# Changing a minibinder against a serine/threonine-protein phosphatase

The target is a serine/threonine-protein phosphatase from Mycoplasmatota.

Target sequence: MQWLVKSIKGDFRDENQDRVEIIEKDNTVLALLCDGMGGHFGGSFASSIAVNVIAKEFLDNFNSNLGDHKKWFYDLIDIVKINMKRQSINEEMHDMGTTLTAALILKKQKKIIIFNSGDSRTYILNKNNDLIQITVDHNYYNQLIQEGYDKVIANSQRESKYLTSALGPTKKTTLEVFELNTESYMKTRSILLTSDGVHSFLNNDEIELIVRNCDLSLKNRIETILTSAQIANSNDNISVALIDFEEEDYV

Starting binder, the first baseline: MSTKEKRKEFLEEFLERQAQRKEKAQDLLDELEAELEEAEDDDDDDDDDEDIRNLKGAISYYKELIPYISAEIRTAARELIEIDEEDD

All structures and all effects on binding described here were predicted computationally, not measured.

## Along the binder's two interface helices

Round 1 put glutamine in place of the binder's Glu72, on helix 2. The glutamate hydrogen-bonded to target Asn203 but lay close to the like charge of target Glu206. I'd call the change neutral for predicted binding, and it was not kept. Gln72 hydrogen-bonded to Glu206 instead of Asn203, so removing the repulsion may have been offset by giving up the original bond.

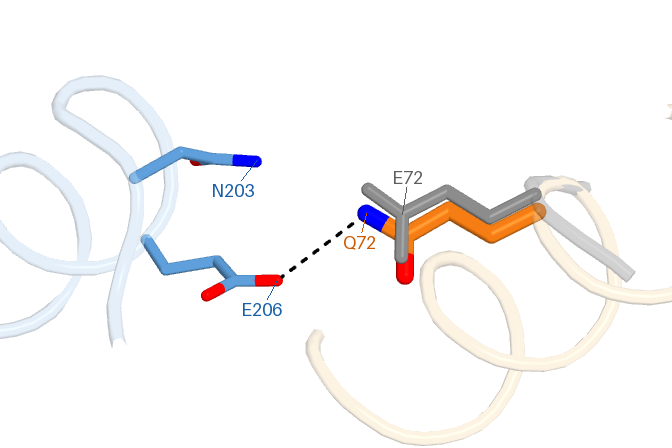
Glutamine in place of Glu72 near Asn203 and Glu206, with the old side chain gray, the new one orange and target residues blue. The close-ups each come from a single predicted structure, whose polar contacts are dashed; some don't hold up in repeat predictions, and the text doesn't count them.

Round 2 tried aspartate in place of Tyr62, a helix 2 residue that rested against target Ile231. If this change were made, binding would probably be severely compromised, so the baseline stood. The variant could not be placed on the target with confidence. A short, charged side chain is presumably a poor substitute for an aromatic ring beside a hydrophobic isoleucine.

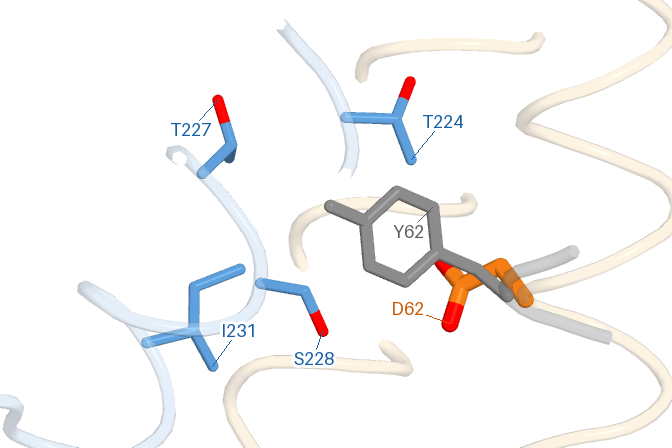
Aspartate in place of Tyr62, laid onto the earlier pose, with target Thr224, Thr227, Ser228 and Ile231.

Round 3 combined tryptophan in place of Ala25, on helix 1, with leucine in place of Asn54, on helix 2. Ala25 only grazed target Ile231, while Asn54 hydrogen-bonded to target Ser217, including its backbone, and to Asn220. The variant's affinity was estimated to be far lower than the baseline's, and it was dropped. No reliable pose emerged. Leucine's side chain cannot form those bonds, and tryptophan may have been too bulky, but their effects could not be separated.

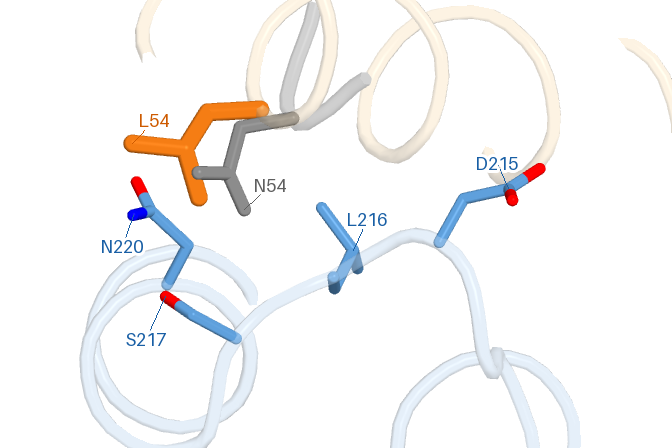
Leucine in place of Asn54, laid onto the earlier pose, with target Asp215, Leu216, Ser217 and Asn220.

Round 4 placed tryptophan at Tyr68, where helix 2 lay against target Asp205 and Leu209. Compared with the baseline, this was predicted to enhance affinity, and the variant became the new baseline. Trp68 kept those contacts and also reached Glu206. The larger ring probably covered more of the target helix, enough to outweigh the loss of binder Glu72's hydrogen bond to Asn203.

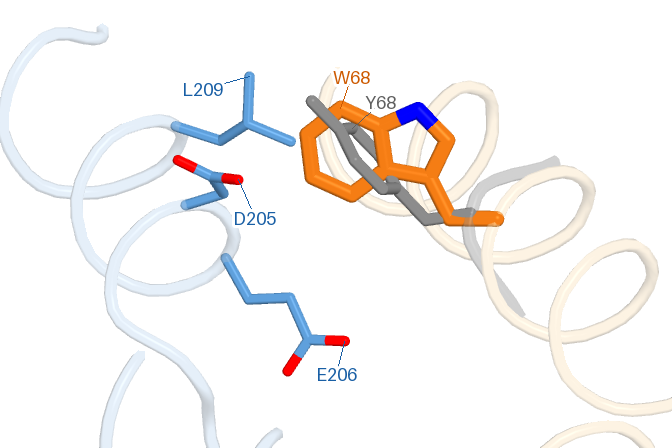
Tryptophan in place of Tyr68, with target Asp205, Glu206 and Leu209.

## The binder's N-terminus and the body of the interface

Round 5 introduced threonine in place of Ser2, in the binder's opening loop, which had no lasting contact with the target. The predicted affinity roughly equalled that of the baseline, which stayed. Thr2 was just as uninvolved, as might be expected of a conservative swap away from the interface.

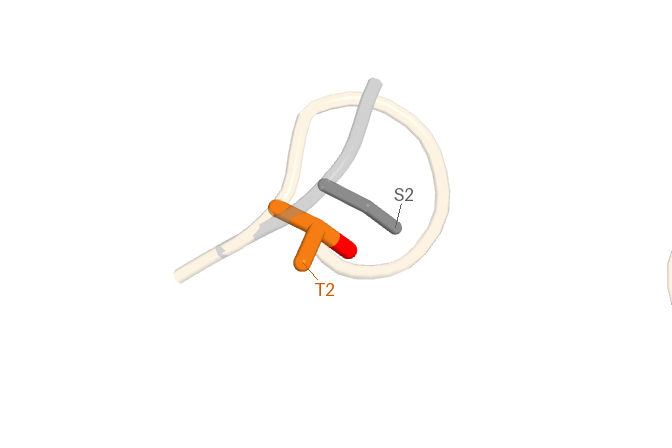
Threonine in place of Ser2, with no target residue close enough to draw.

Round 6 made two changes on helix 2, leucine in place of Arg53 and tyrosine in place of Glu64. In the baseline, Arg53 formed a salt bridge with target Asp215 and a hydrogen bond to the backbone of Cys214, while Glu64 leaned on target Leu209. The pair was expected to weaken the complex greatly and was discarded.

Leu53 hardly reached Asp215. Tyr64 still touched Leu209, but the binder's Trp68 lost its packing against Asp205 and Leu209. Either removing the charge pair or crowding Trp68 with another ring could explain the result, and neither change was tried alone.

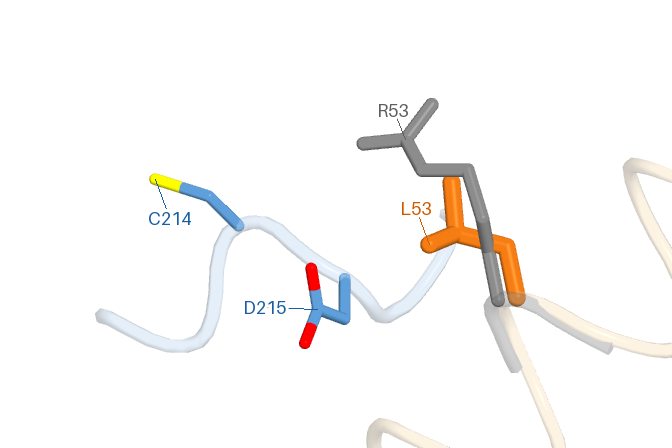
Leucine in place of Arg53, with target Cys214 and Asp215.

Round 7 put aspartate in place of Thr3, at the start of helix 1 and without a steady partner on the target. I'd call this neutral for modelled binding, and it was left out. Asp3 found no partner either, so its charge apparently had little to act on.

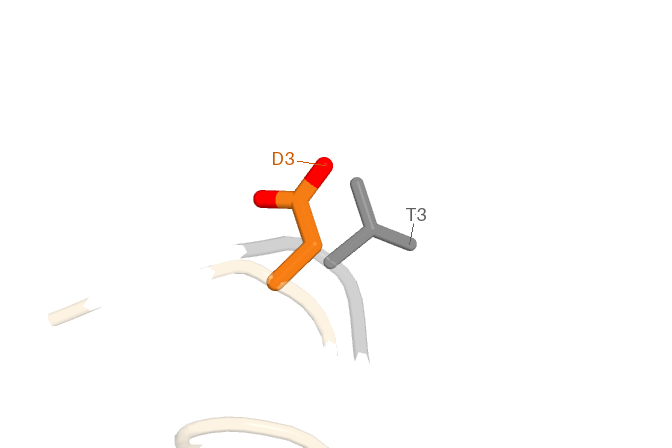
Aspartate in place of Thr3, with no target residue close enough to draw.

Round 8 tried phenylalanine in place of Tyr62, the ring against target Ile231. With this change, binding would probably be impaired, so tyrosine stayed. Phe62 still packed against Ile231, and the contacts did not explain the drop. The hydroxyl may have suited the polar threonines and serine nearby on the target, though no hydrogen bond from it was seen.

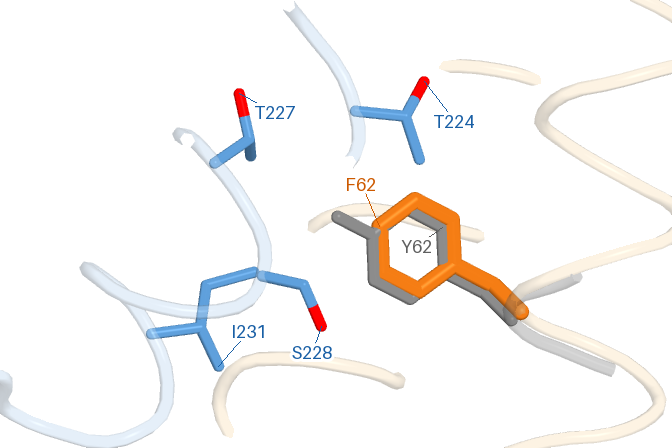
Phenylalanine in place of Tyr62, with target Thr224, Thr227, Ser228 and Ile231.

Round 9 put glutamine in place of both Lys24, on helix 1, and Tyr61, on helix 2. Lys24 lay against target Ile231 and hydrogen-bonded to Asn233. Tyr61 nestled among target Leu209, Ile210, Thr224 and Ser228, with a hydrogen bond to that serine. The variant's affinity was estimated to be much lower than the baseline's, and it was set aside. Its position on the target was uncertain. Losing a ring that bridged two target helices seems the likelier cause, but the change at Lys24 may have contributed.

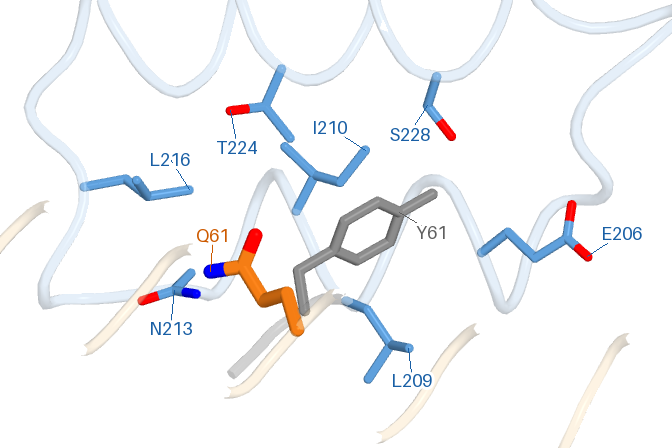
Glutamine in place of Tyr61, laid onto the earlier pose, with target Glu206, Leu209, Ile210, Asn213, Leu216, Thr224 and Ser228.

## Around target Ile231 and Glu206

Round 10 introduced tyrosine in place of both Leu28, on helix 1, and Glu72. In the baseline, Leu28 only brushed target Thr227 and Ile231, and Glu72 sat near the negative charge of Glu206, no longer bonded to Asn203. Relative to that baseline, the pair was predicted to enhance affinity, and both changes were carried forward alongside Trp68.

Tyr28 packed against Thr227 and Ile231, and Tyr72 hydrogen-bonded to both Asn203 and Glu206, although the binder's Asn54 lost its bond to Asn220. One ring plausibly filled a loose spot while the other turned a repulsion into an attraction. Neither could be credited alone.

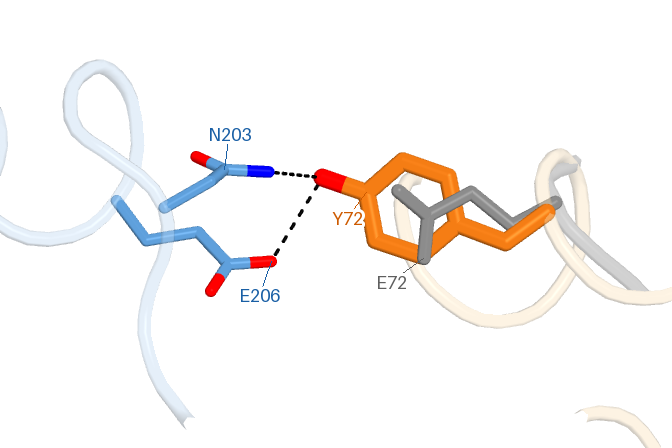
Tyrosine in place of Glu72, with target Asn203 and Glu206.

Round 11 tested asparagine in place of Tyr62, which still rested on target Ile231. The predicted affinity trailed far behind the baseline's, and the change was rejected. Asn62 made no stable contact and the binder shifted, losing the hydrogen bonds from its Asn54 to target Ser217 and from its Tyr61 to target Ser228. Since uncharged asparagine fared poorly, as aspartate had, the missing ring was probably the shared problem.

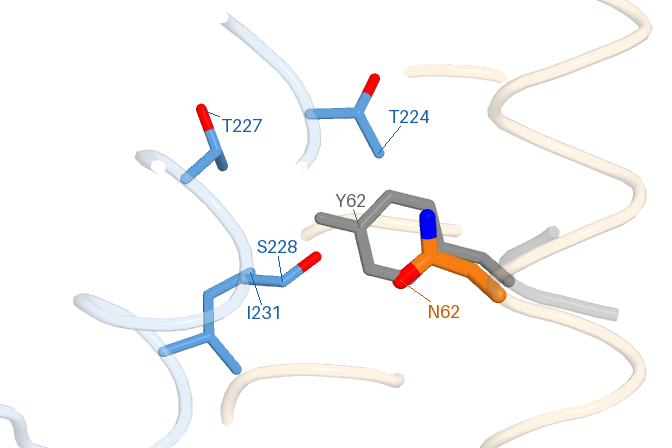
Asparagine in place of Tyr62, with target Thr224, Thr227, Ser228 and Ile231.

Round 12 paired lysine in place of Arg21, on helix 1, with phenylalanine in place of Tyr62. Arg21 formed a salt bridge with target Glu206 and lay against Ile231 and Ala232, while Tyr62 also touched Ile231. These changes were expected to weaken the complex and were not adopted.

Lys21 kept the salt bridge and Ala232 but lost Ile231, which Phe62 still touched. Elsewhere on the binder, Gln20 gained a hydrogen bond to target Asn233, Tyr61 lost its packing on Ser228, and Tyr72 lost its bond to Glu206. Phenylalanine alone had already been unfavorable on an earlier baseline, so lysine was not necessarily to blame.

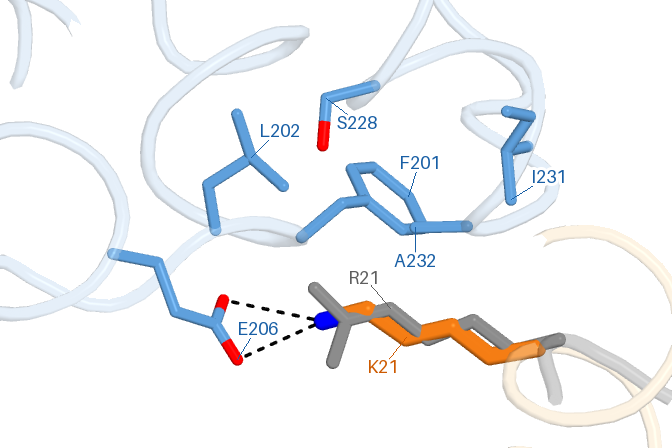
Lysine in place of Arg21, with target Phe201, Leu202, Glu206, Ser228, Ile231 and Ala232.

## The start of helix 1 and the middle of helix 2

Round 13 put histidine in place of Arg7, a helix 1 residue with no persistent target contact. I'd call it neutral for predicted binding, and the baseline was retained. His7 also stayed clear of the target, suggesting that the arginine's charge contributed little.

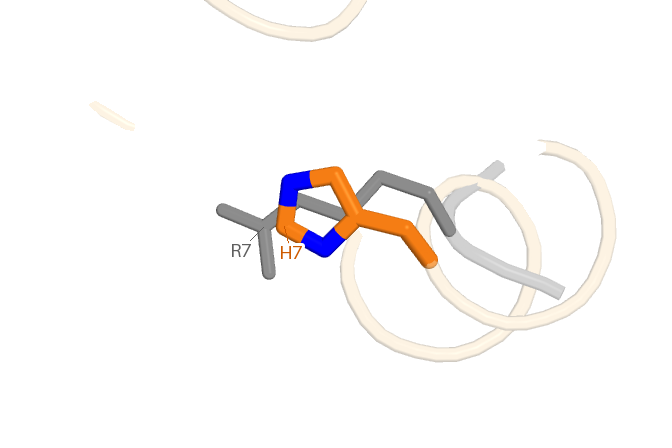
Histidine in place of Arg7, with no target residue close enough to draw.

Round 14 tried alanine in place of Ser60, next to Tyr61 on helix 2 but without a regular target contact of its own. If this change were made, binding would probably be about the same, and it was not taken up. Ala60 made no steady contact either. Alanine generally favors helices, but any such benefit did not show here.

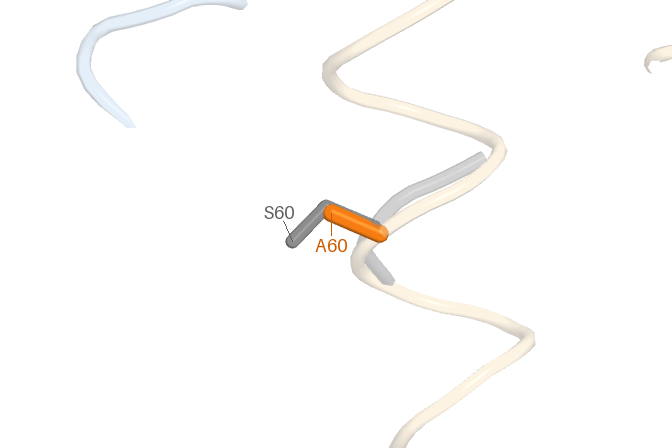
Alanine in place of Ser60, with no target residue close enough to draw.

Round 15 combined histidine in place of Arg7 with tyrosine in place of Phe10. Neither original helix 1 residue engaged the target consistently. The variant's affinity was estimated to be close to that of the baseline, which remained in place. The new side chains were equally detached, probably because this stretch lay outside the binding surface.

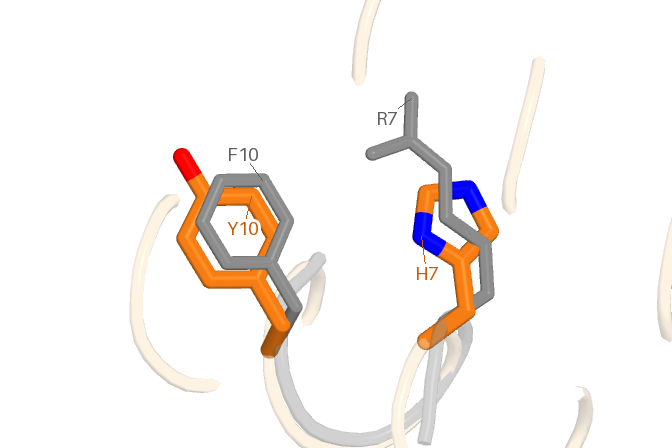
Histidine in place of Arg7 and tyrosine in place of Phe10, with no target residue close enough to draw.

Round 16 brought together aspartate in place of Thr3 and lysine in place of Ala58. Thr3 had no steady contact, and Ala58, on helix 2, only skimmed target Leu216 and Thr224. Compared with the baseline, the pair was predicted to preserve affinity, and it was not kept. Asp3 remained free, while Lys58 packed against and hydrogen-bonded to target Asn220, and the binder's Asn54 regained its bond to that residue. The cost of ordering and desolvating a flexible lysine may have cancelled the value of these contacts.

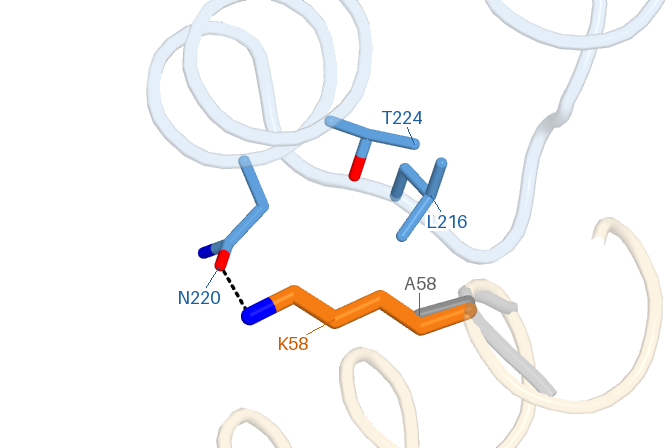
Lysine in place of Ala58, with target Leu216, Asn220 and Thr224.

Round 17 combined lysine in place of Ala58, lightly touching target Leu216 and Thr224, with phenylalanine in place of Tyr62, against Ile231. The computed affinity about matched the baseline's, and neither change was carried forward.

Phe62 held on to Ile231. Lys58 engaged Asn220 as before and added a salt bridge with target Glu223, and the bond from binder Asn54 to Asn220 returned. The binder's Thr3 and Arg7 also came to rest on target Ile153 and Val152, respectively. These gains may have offset the penalty seen earlier with phenylalanine, although lysine had brought no clear benefit in round 16.

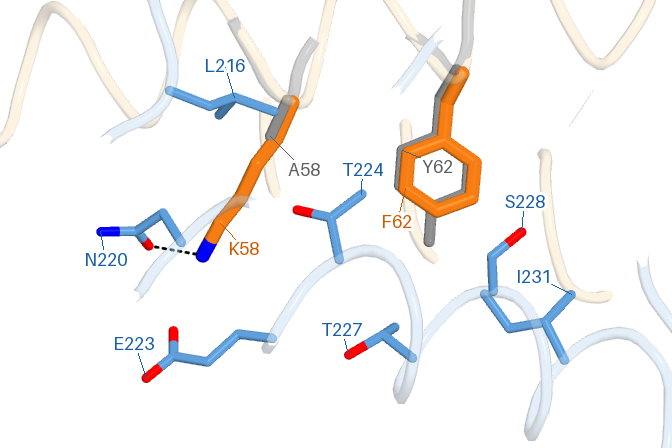
Lysine in place of Ala58 and phenylalanine in place of Tyr62, with target Leu216, Asn220, Glu223, Thr224, Thr227, Ser228 and Ile231.

## The interface as a whole

The best design was the baseline from round 10, with tyrosine in place of Leu28, tryptophan in place of Tyr68 and tyrosine in place of Glu72. It was predicted to bind better than the starting design, with a confidently modelled interface.

Final binder: MSTKEKRKEFLEEFLERQAQRKEKAQDYLDELEAELEEAEDDDDDDDDDEDIRNLKGAISYYKELIPWISAYIRTAARELIEIDEEDD

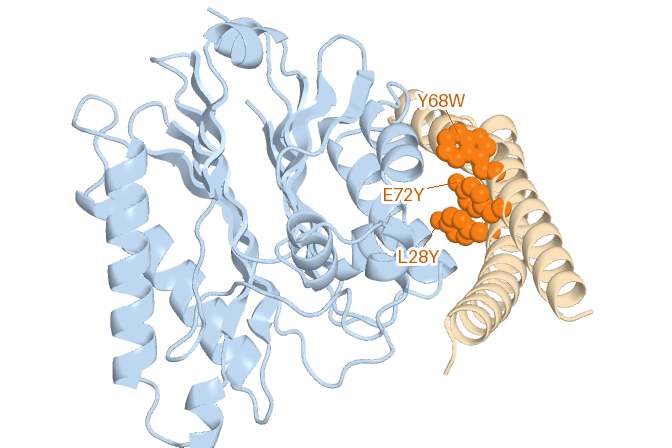
The final complex, with the target pale blue, the binder pale orange and the side chains that differ from the start as orange spheres.

The predictions favored aromatic side chains against the target's two helices at this site. Binder position 62 preferred tyrosine beside target Ile231, and position 68 preferred tryptophan over Asp205, Glu206 and Leu209. Tyrosines at 28 and 72 were favored as a pair, one covering Thr227 and Ile231 and the other bonding to Asn203 and Glu206. Tyr61 appeared central, combining hydrophobic packing with a bond to Ser228, though it was never changed alone.

Around these rings, the favored design kept matched polar partners: binder Arg21 with target Glu206, Lys24 with Asn233, Arg53 with Asp215 and Cys214, and Asn54 with Ser217. Each was changed only alongside another residue, so its individual weight remained uncertain.

The predictions argued most clearly against small polar residues at binder position 62 and, more tentatively, against glutamine at 61 and leucine at 53 or 54. The changes tried at positions 2, 3, 7, 10 and 60 made little difference, and extra polar contacts from position 58 did not by themselves bring a predicted gain.